User: My target is 2Fe-2S ferredoxin-5 from Aneurinibacillus. The site is a patch of loops with neighbouring helix and strand residues, and the binder is an antibody Fv.

Target: MAKVTFVPSGRSVEARQGETILRAASRARVPITQRCGGNGSCTMCKVRIDGDSKVSPPCEIEKRWISSAELARGVRLACQTKIQGTTRVSLPQSKLAAVVQAQLAEQRERREGQEKTQE

Starting design: VH: QVQLQQSGPRLVRPSQTLSLTCAISGDSVSSLYRIWSWIRQSPSRGLEWLGRTHVYIPAANKYAVSVESRITVNPDTSRNQFTLQLNSVTPEDTALYYCARAGSPPSEGYALKYWGQGTLVTVSS VL: QSALTQPASVSGSPGQSITISCTGTSSDVGGFDEVHWYQQHPDKAPKVLLYEVSERASGVSSRFSGSKSGNTASLTISGLQAEDQADYHCQSEDSDDRRVFGGGTKLTVL

Computed backbone of the complex, before any changes:
């Protein structure tokens, strides 16, 4: 089992090795846009994988739809990317989601600051 | 912790091939999202990025226009290192050469975070 | 690929603020938020100060700040200290997915 964390929501789930990010997101109740039902025939499920994440290498479907520059920077199809270890996934955001993320990040920073000063 | 240790000759004759090695500890050259680069520095040109390599995404390999006809950057997974080969060198290739690894987004973007110690290479007859 | 334009040198007295400019084109600095700044002391490798225009690398003082307007990125050092005397390099991504450095700026603390 490997921990998969989704950003900006902060939700996480324990996933089996070989489970797709799309399925892990569904179990974590993190919505990922898709049109093809997870078959890899569309690009609606694009996500960005943190550079320290342990996931499967890009497949031929991903190489067709995602440029090599984007792949090197962690852009993947959630339906095609398989979990191999600890994984952190960033989702594309709307303007509203970006505002919510900023508010949550500010709250975490306040908590961290308070913890440092209690010593 | 990631450390990059360079090795290679310090003097190369014109028209020969410059070969440098960057040995990696605390990381793997074959890790999926690692971007391994060579950079050089001279008084006349400052810092100049030469190129990069990936193990799993070779199509994302890229070289600077100024050297792309003469350069190869290769990973060596068995020795956990990567190499620079620069063919047909001239005195203008005299420089301090660095290997580097990009950071891991989102914390450091793709800035060059880890650098080797530098190897001064002189191209002279 | 053309180097980004930086002033060759800047100077300031302790406690002052200074700004180092980095000018490119719409195909690099103006087109991407992948602009990074490196500090280099003599005989040392460059060290990341700022990434993505304005984000400080771990351990970097808040005296260092960055911004970008149009094709020009700027590094500002407030409260200048003797240890800030170093070379400063900007670097951007370009539209061909290559890295482009500026010519470097030598900062002298008077």
């Amino acid at each position: 089992m490997a921990k998969v964390t989704f950003v900006p929501s902060g939700r996480s789930v324990e996933a089996r090795q070989g489970e797709t990010i799309l399925r892990a997101a569904s179990r974590a109740r993190v919505p990922i846009t898709q049109r093809c039902g997870g078959n890899g025939s569309c690009t609606m499920c694009k996500v960005r994988i943190d550079g320290d994440s342990k996931v499967s290498p890009p497949c031929e479907i991903e190489k067709r739809w995602i440029s090599s520059a984007e792949l090197a920077r962690g852009v993947r199809l959630a339906c095609q990317t398989k979990i191999q270890g600890t994984t952190r996934v960033s989702l594309p955001q709307s303007k509203l989601a970006a505002v919510v993320q900023a508010q949550l990040a500010e709250q975490r920073e306040r908590r961290e600051g308070q913890e440092k000063t209690q010593e | 912790q990631v450390q990059l240790q360079q090795s290679g000759p310090r003097l190369v004759r014109p028209s020969q091939t410059l070969s440098l090695t960057c040995a990696i500890s605390g990381d793997s050259v074959s890790s999926l999202y690692r971007i391994w680069s060579w950079i050089r520095q001279s008084p006349s040109r400052g810092l100049e990025w030469l190129g990069r390599t990936h193990v799993y995404i070779p199509a994302a390999n890229k070289y600077a226009v100024s050297v792309e006809s003469r350069i190869t950057v290769n990973p060596d997974t068995s020795r956990n290192q990567f190499t620079l080969q620069l063919n047909s060198v001239t005195p203008e290739d005299t420089a301090l050469y660095y290997c580097a690894r990009a950071g891991s987004p989102p914390s450091e973007g793709y800035a060059l975070k880890y650098w080797g110690q530098g190897t001064l290479v002189t191209v002279s007859s | 690929q053309s180097a980004l334009t930086q002033p060759a040198s800047v100077s300031g007295s302790p406690g002052q603020s200074i700004t180092i400019s980095c000018t490119g084109t719409s195909s690099d600095v103006g087109g991407f938020d992948e602009v990074h700044w490196y500090q280099q002391h003599p005989d040392k490798a460059p060290k990341v100060l700022l990434y993505e225009v304005s984000e400080r690398a771990s351990g970097v003082s808040s005296r260092f700040s960055g911004s970008k307007s149009g094709n020009t990125a700027s590094l500002t050092i407030s409260g200048l200290q003797a240890e800030d005397q170093a070379d400063y390099h900007c670097q951007s991504e370009d539209s061909d997915d290559r890295r482009v450095f500026g010519g470097g700026t030598k900062l002298t603390v008077l």

How should I read the comparisons?

Expert: All structures and outcomes here come from computed predictions, not from binding measurements. Each round compares a substitution with the working design, the best so far. H: and L: mark the binder's heavy and light chains, and unprefixed residues are the target's. Numbering is sequential along each chain, without an antibody scheme.

User: Should I expect H:Y56Q to boost binding?

Expert: Yes, a boost is predicted. In CDR-H2, H:Y56 rests against P57, whereas the slimmer, polar glutamine only grazes it. Elsewhere, L:E93 gains packing against R73. These contacts don't clearly explain the gain, but the ring appears dispensable. H:Y56Q enters the working design.

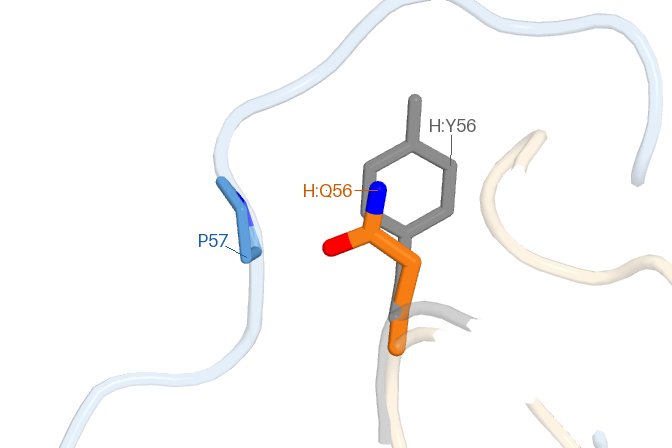
H:Y56Q is shown beside P57, with the old side chain gray, the new one orange and the target's residues blue. In every panel, a dashed line is a polar contact in that particular model; a bond that most other predictions lack is treated as absent in the text.

User: With H:P106F, does the binder become less sticky toward the target?

Expert: Yes, it is predicted to be far less sticky. H:P106 in CDR-H3 lies against D50, and the phenylalanine variant cannot be placed reliably on the target. Proline restricts the backbone, so replacing it may disturb the loop's shape. The proline stays.

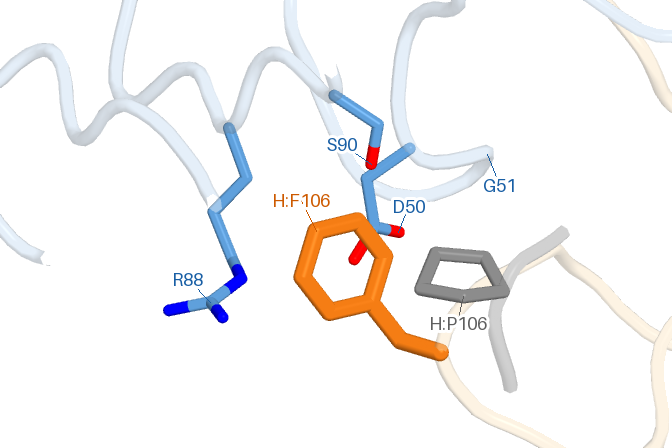
H:P106F is overlaid on the earlier design's pose, near D50, G51, R88 and S90.

User: Would H:A59E hurt the binder's grip?

Expert: No, the modelled grip improves. H:A59 in CDR-H2 hydrogen-bonds to S68 through its backbone. Glutamate keeps that bond and also reaches K63, packing against it and forming a salt bridge. That charge pairing plausibly outweighs the packing lost between H:I57 and A72 and between L:E93 and R73. H:A59E is carried forward.

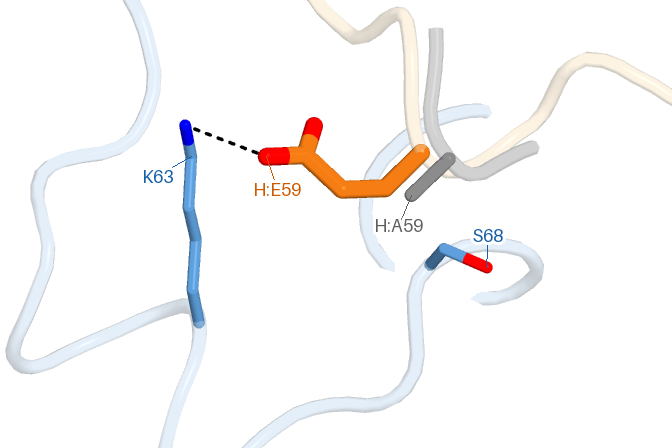
H:A59E is shown with K63 and S68.

User: Does H:L32Q improve affinity?

Expert: No, predicted affinity drops sharply. H:L32 in CDR-H1 sits against the nonpolar V55 and P57. Glutamine still meets V55 and hydrogen-bonds to its backbone, but gives up P57. H:I57 regains A72, while H:E59 loses its packing with K63. The new bond may not repay the cost of drawing a polar amide out of water. Leucine stays.

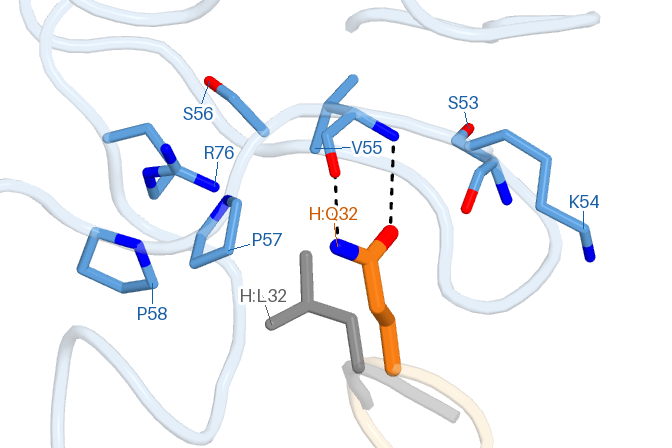
H:L32Q is shown beside the stretch from S53 to P58, along with R76.

User: Should I expect a boost from H:R34Y?

Expert: No, expect a steep decline. H:R34 in CDR-H1 forms a salt bridge with D52 and a hydrogen bond to the G51 backbone. The tyrosine variant has no dependable modelled placement, so its contacts are unknown. Losing the positive charge opposite D52 is a likely cause, and arginine is retained.

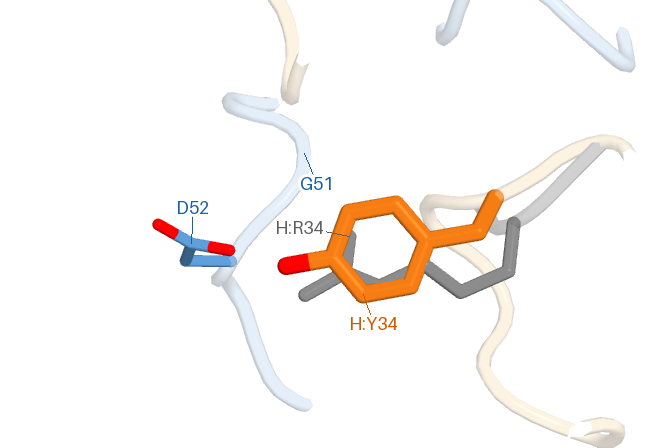
H:R34Y is laid onto the earlier design's pose, beside G51 and D52.

User: Does H:P106E make the binder less sticky?

Expert: Yes, much less sticky, by prediction. H:P106 now only brushes D50, yet with glutamate the binding arrangement becomes uncertain. Repulsion from D50 could contribute, but neutral phenylalanine also fares badly, so the loss of proline's backbone constraint better fits both results. The working design is unchanged.

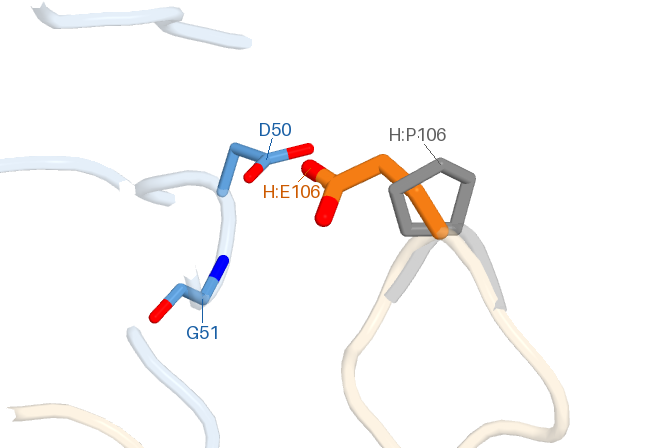
H:P106E is superimposed on the earlier design's pose, near D50 and G51.

User: Would H:Y33I hurt the grip?

Expert: Yes, it is expected to weaken binding greatly. H:Y33 in CDR-H1 nestles against I49, G51 and G74 and hydrogen-bonds to R76. Isoleucine keeps that packing and adds D50 and R73, but has no polar group for R76. H:E59 also stops packing against K63. Broader contact apparently cannot replace what tyrosine supplies, so tyrosine stays.

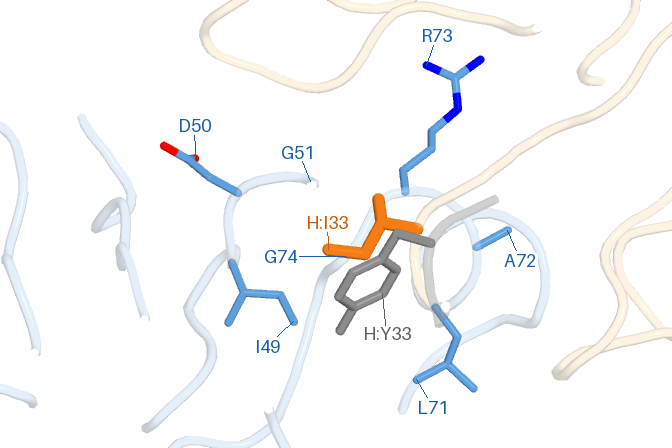
H:Y33I is shown with I49 to G51 and L71 to G74.

User: Does affinity improve with H:Y33M?

Expert: No, computed affinity drops. Methionine touches the same residues as isoleucine and likewise lacks tyrosine's bond to R76. The penalty is smaller, perhaps because its flexible chain fits more easily, and H:E59 keeps its packing with K63. It is not adopted.

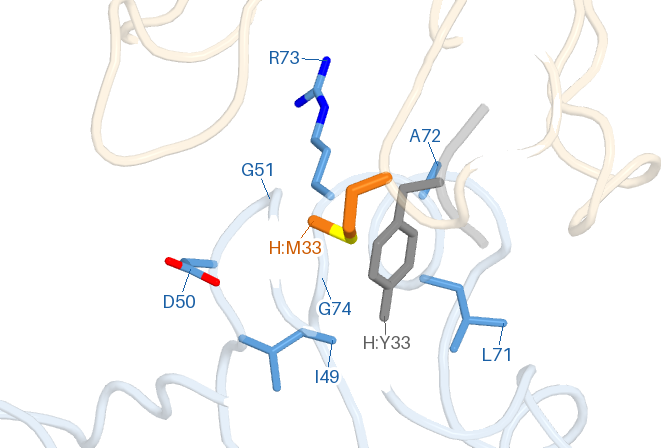
H:Y33M is shown among target residues including I49, D50, G51, R73 and G74.

User: Is H:Y33F likely to boost binding?

Expert: No, expect a large decline. Phenylalanine preserves the packing with I49, G51 and G74 and adds S53, while H:I35 picks up A72. The R76 bond, however, is gone. Since this substitution removes only the hydroxyl, it is the clearest sign that this group matters. Tyrosine remains.

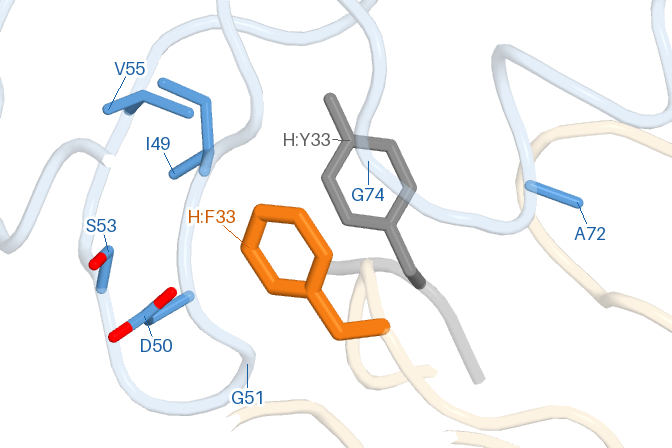
H:Y33F is shown with neighbours including I49, G51, S53 and G74.

User: Is the binder less sticky with H:Y33T?

Expert: Yes, it is modelled as far less sticky. Threonine hydrogen-bonds to the G51 backbone but loses tyrosine's packing and its link to R76. H:I57 gains contact with S68, and H:E59 no longer packs against K63. A hydroxyl on so short a side chain presumably cannot reach R76. This variant is set aside.

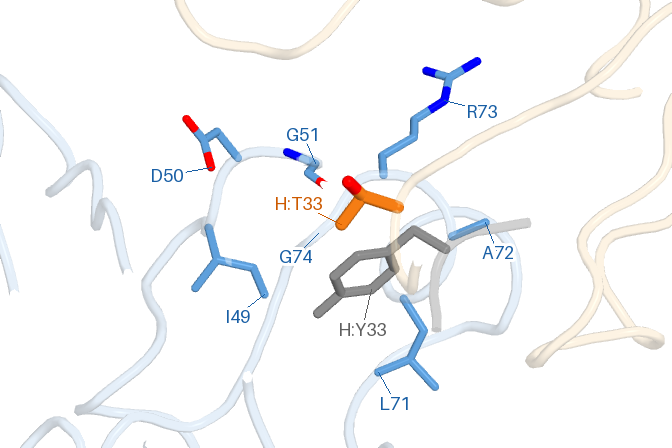
H:Y33T is shown near I49 to G51 and L71 to G74.

User: Would H:Y33H loosen the grip?

Expert: Yes, predicted binding weakens greatly. Histidine retains I49 and G51 but loses G74 and the R76 bond. H:I35 and H:I57 gain contact with A72, while the packing of H:E59 against K63 disappears. The ring is both aromatic and polar, but probably lacks tyrosine's reach. H:Y33 is kept.

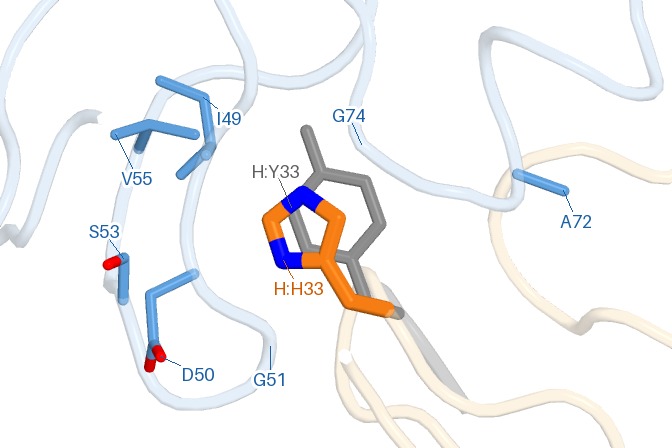
H:Y33H is shown with I49, D50, G51, S53, V55, A72 and G74.

User: Does L:E93R improve affinity for the target?

Expert: Yes, predicted affinity improves. L:E93 in CDR-L3 forms a salt bridge with R73, and arginine replaces it with a nearby like charge. L:R99 now lies close to R73 too, while H:H54 loses A72 and H:A60 loses S68. On the favorable side, H:S104 gains a hydrogen bond to D52.

L:E34 and L:D97 still pair with R73, which may soften the repulsion, but the contacts don't adequately explain the improvement. L:E93R joins the working design.

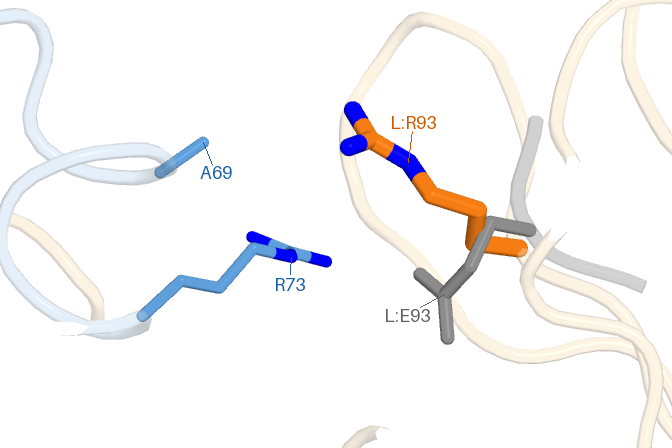
L:E93R is shown with A69 and R73.

User: Should I expect H:P105G to boost binding?

Expert: No, expect essentially no change. H:P105 in CDR-H3 lies against G51, and their backbones share a hydrogen bond. Glycine only skims I49, D50 and G51, and H:S104 loses its bond to D52. However, H:S107 gains a hydrogen bond to D50 and L:R99 is no longer near R73, so the effects may cancel. The working design keeps proline.

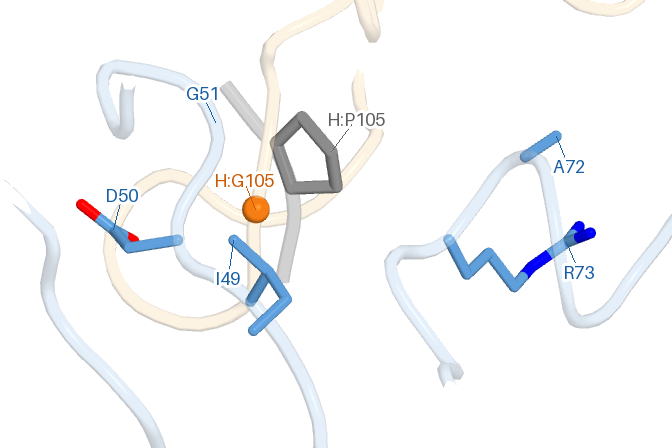
H:P105G is shown with I49, D50, G51, A72 and R73.

User: With H:L32I, does the binder become less sticky?

Expert: No, it is predicted to be about equally sticky. Leucine contacts V55 and P57, and isoleucine keeps only V55. Glutamine also loses P57 but fares much worse, suggesting that nonpolar character matters more here than that particular contact. Leucine is retained.

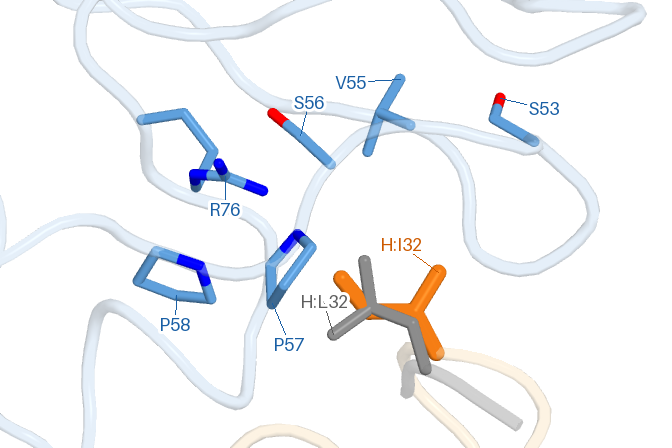
H:L32I is shown with S53, V55 to P58, and R76.

User: Which design is best overall?

Expert: The design carrying H:Y56Q+H:A59E+L:E93R ranks highest. It is predicted to bind far better than the start, and its interface is modelled with confidence.

Final design: VH: QVQLQQSGPRLVRPSQTLSLTCAISGDSVSSLYRIWSWIRQSPSRGLEWLGRTHVQIPEANKYAVSVESRITVNPDTSRNQFTLQLNSVTPEDTALYYCARAGSPPSEGYALKYWGQGTLVTVSS VL: QSALTQPASVSGSPGQSITISCTGTSSDVGGFDEVHWYQQHPDKAPKVLLYEVSERASGVSSRFSGSKSGNTASLTISGLQAEDQADYHCQSRDSDDRRVFGGGTKLTVL

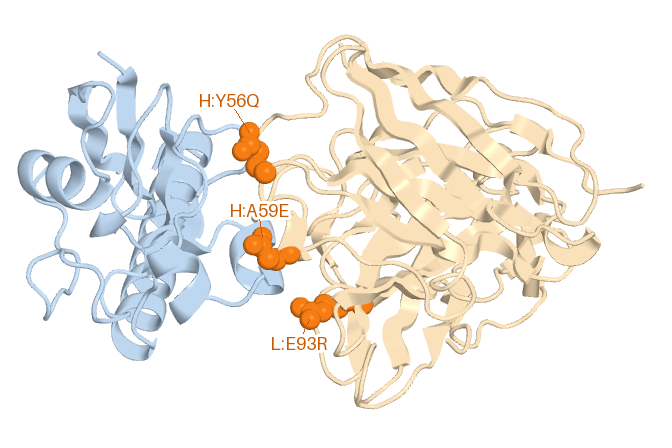
The whole final complex is shown with the target pale blue, the binder pale orange and the side chains that differ from the start as orange spheres.

User: What does this target want from a binder?

Expert: The predictions favor a CDR-H1 with a nonpolar side chain at H:32 against V55, tyrosine at H:33 to cover I49, G51 and G74 while bonding to R76, and arginine at H:34 opposite D52. In CDR-H2, they prefer glutamate at H:59 for K63 and glutamine over tyrosine at H:56. In CDR-H3, proline is favored at H:106, while H:105 tolerates glycine.

H:I57 rests against P58 and L71, and H:Y110, L:E34 and L:D97 surround R73, though no round tests these positions. Arginine is preferred to glutamate at L:93, for unclear reasons.

The predictions argue against a polar amide at H:32, trading away the charge at H:34 or replacing H:P106. They also disfavor every tested alternative to H:Y33, even those that touch more of the target.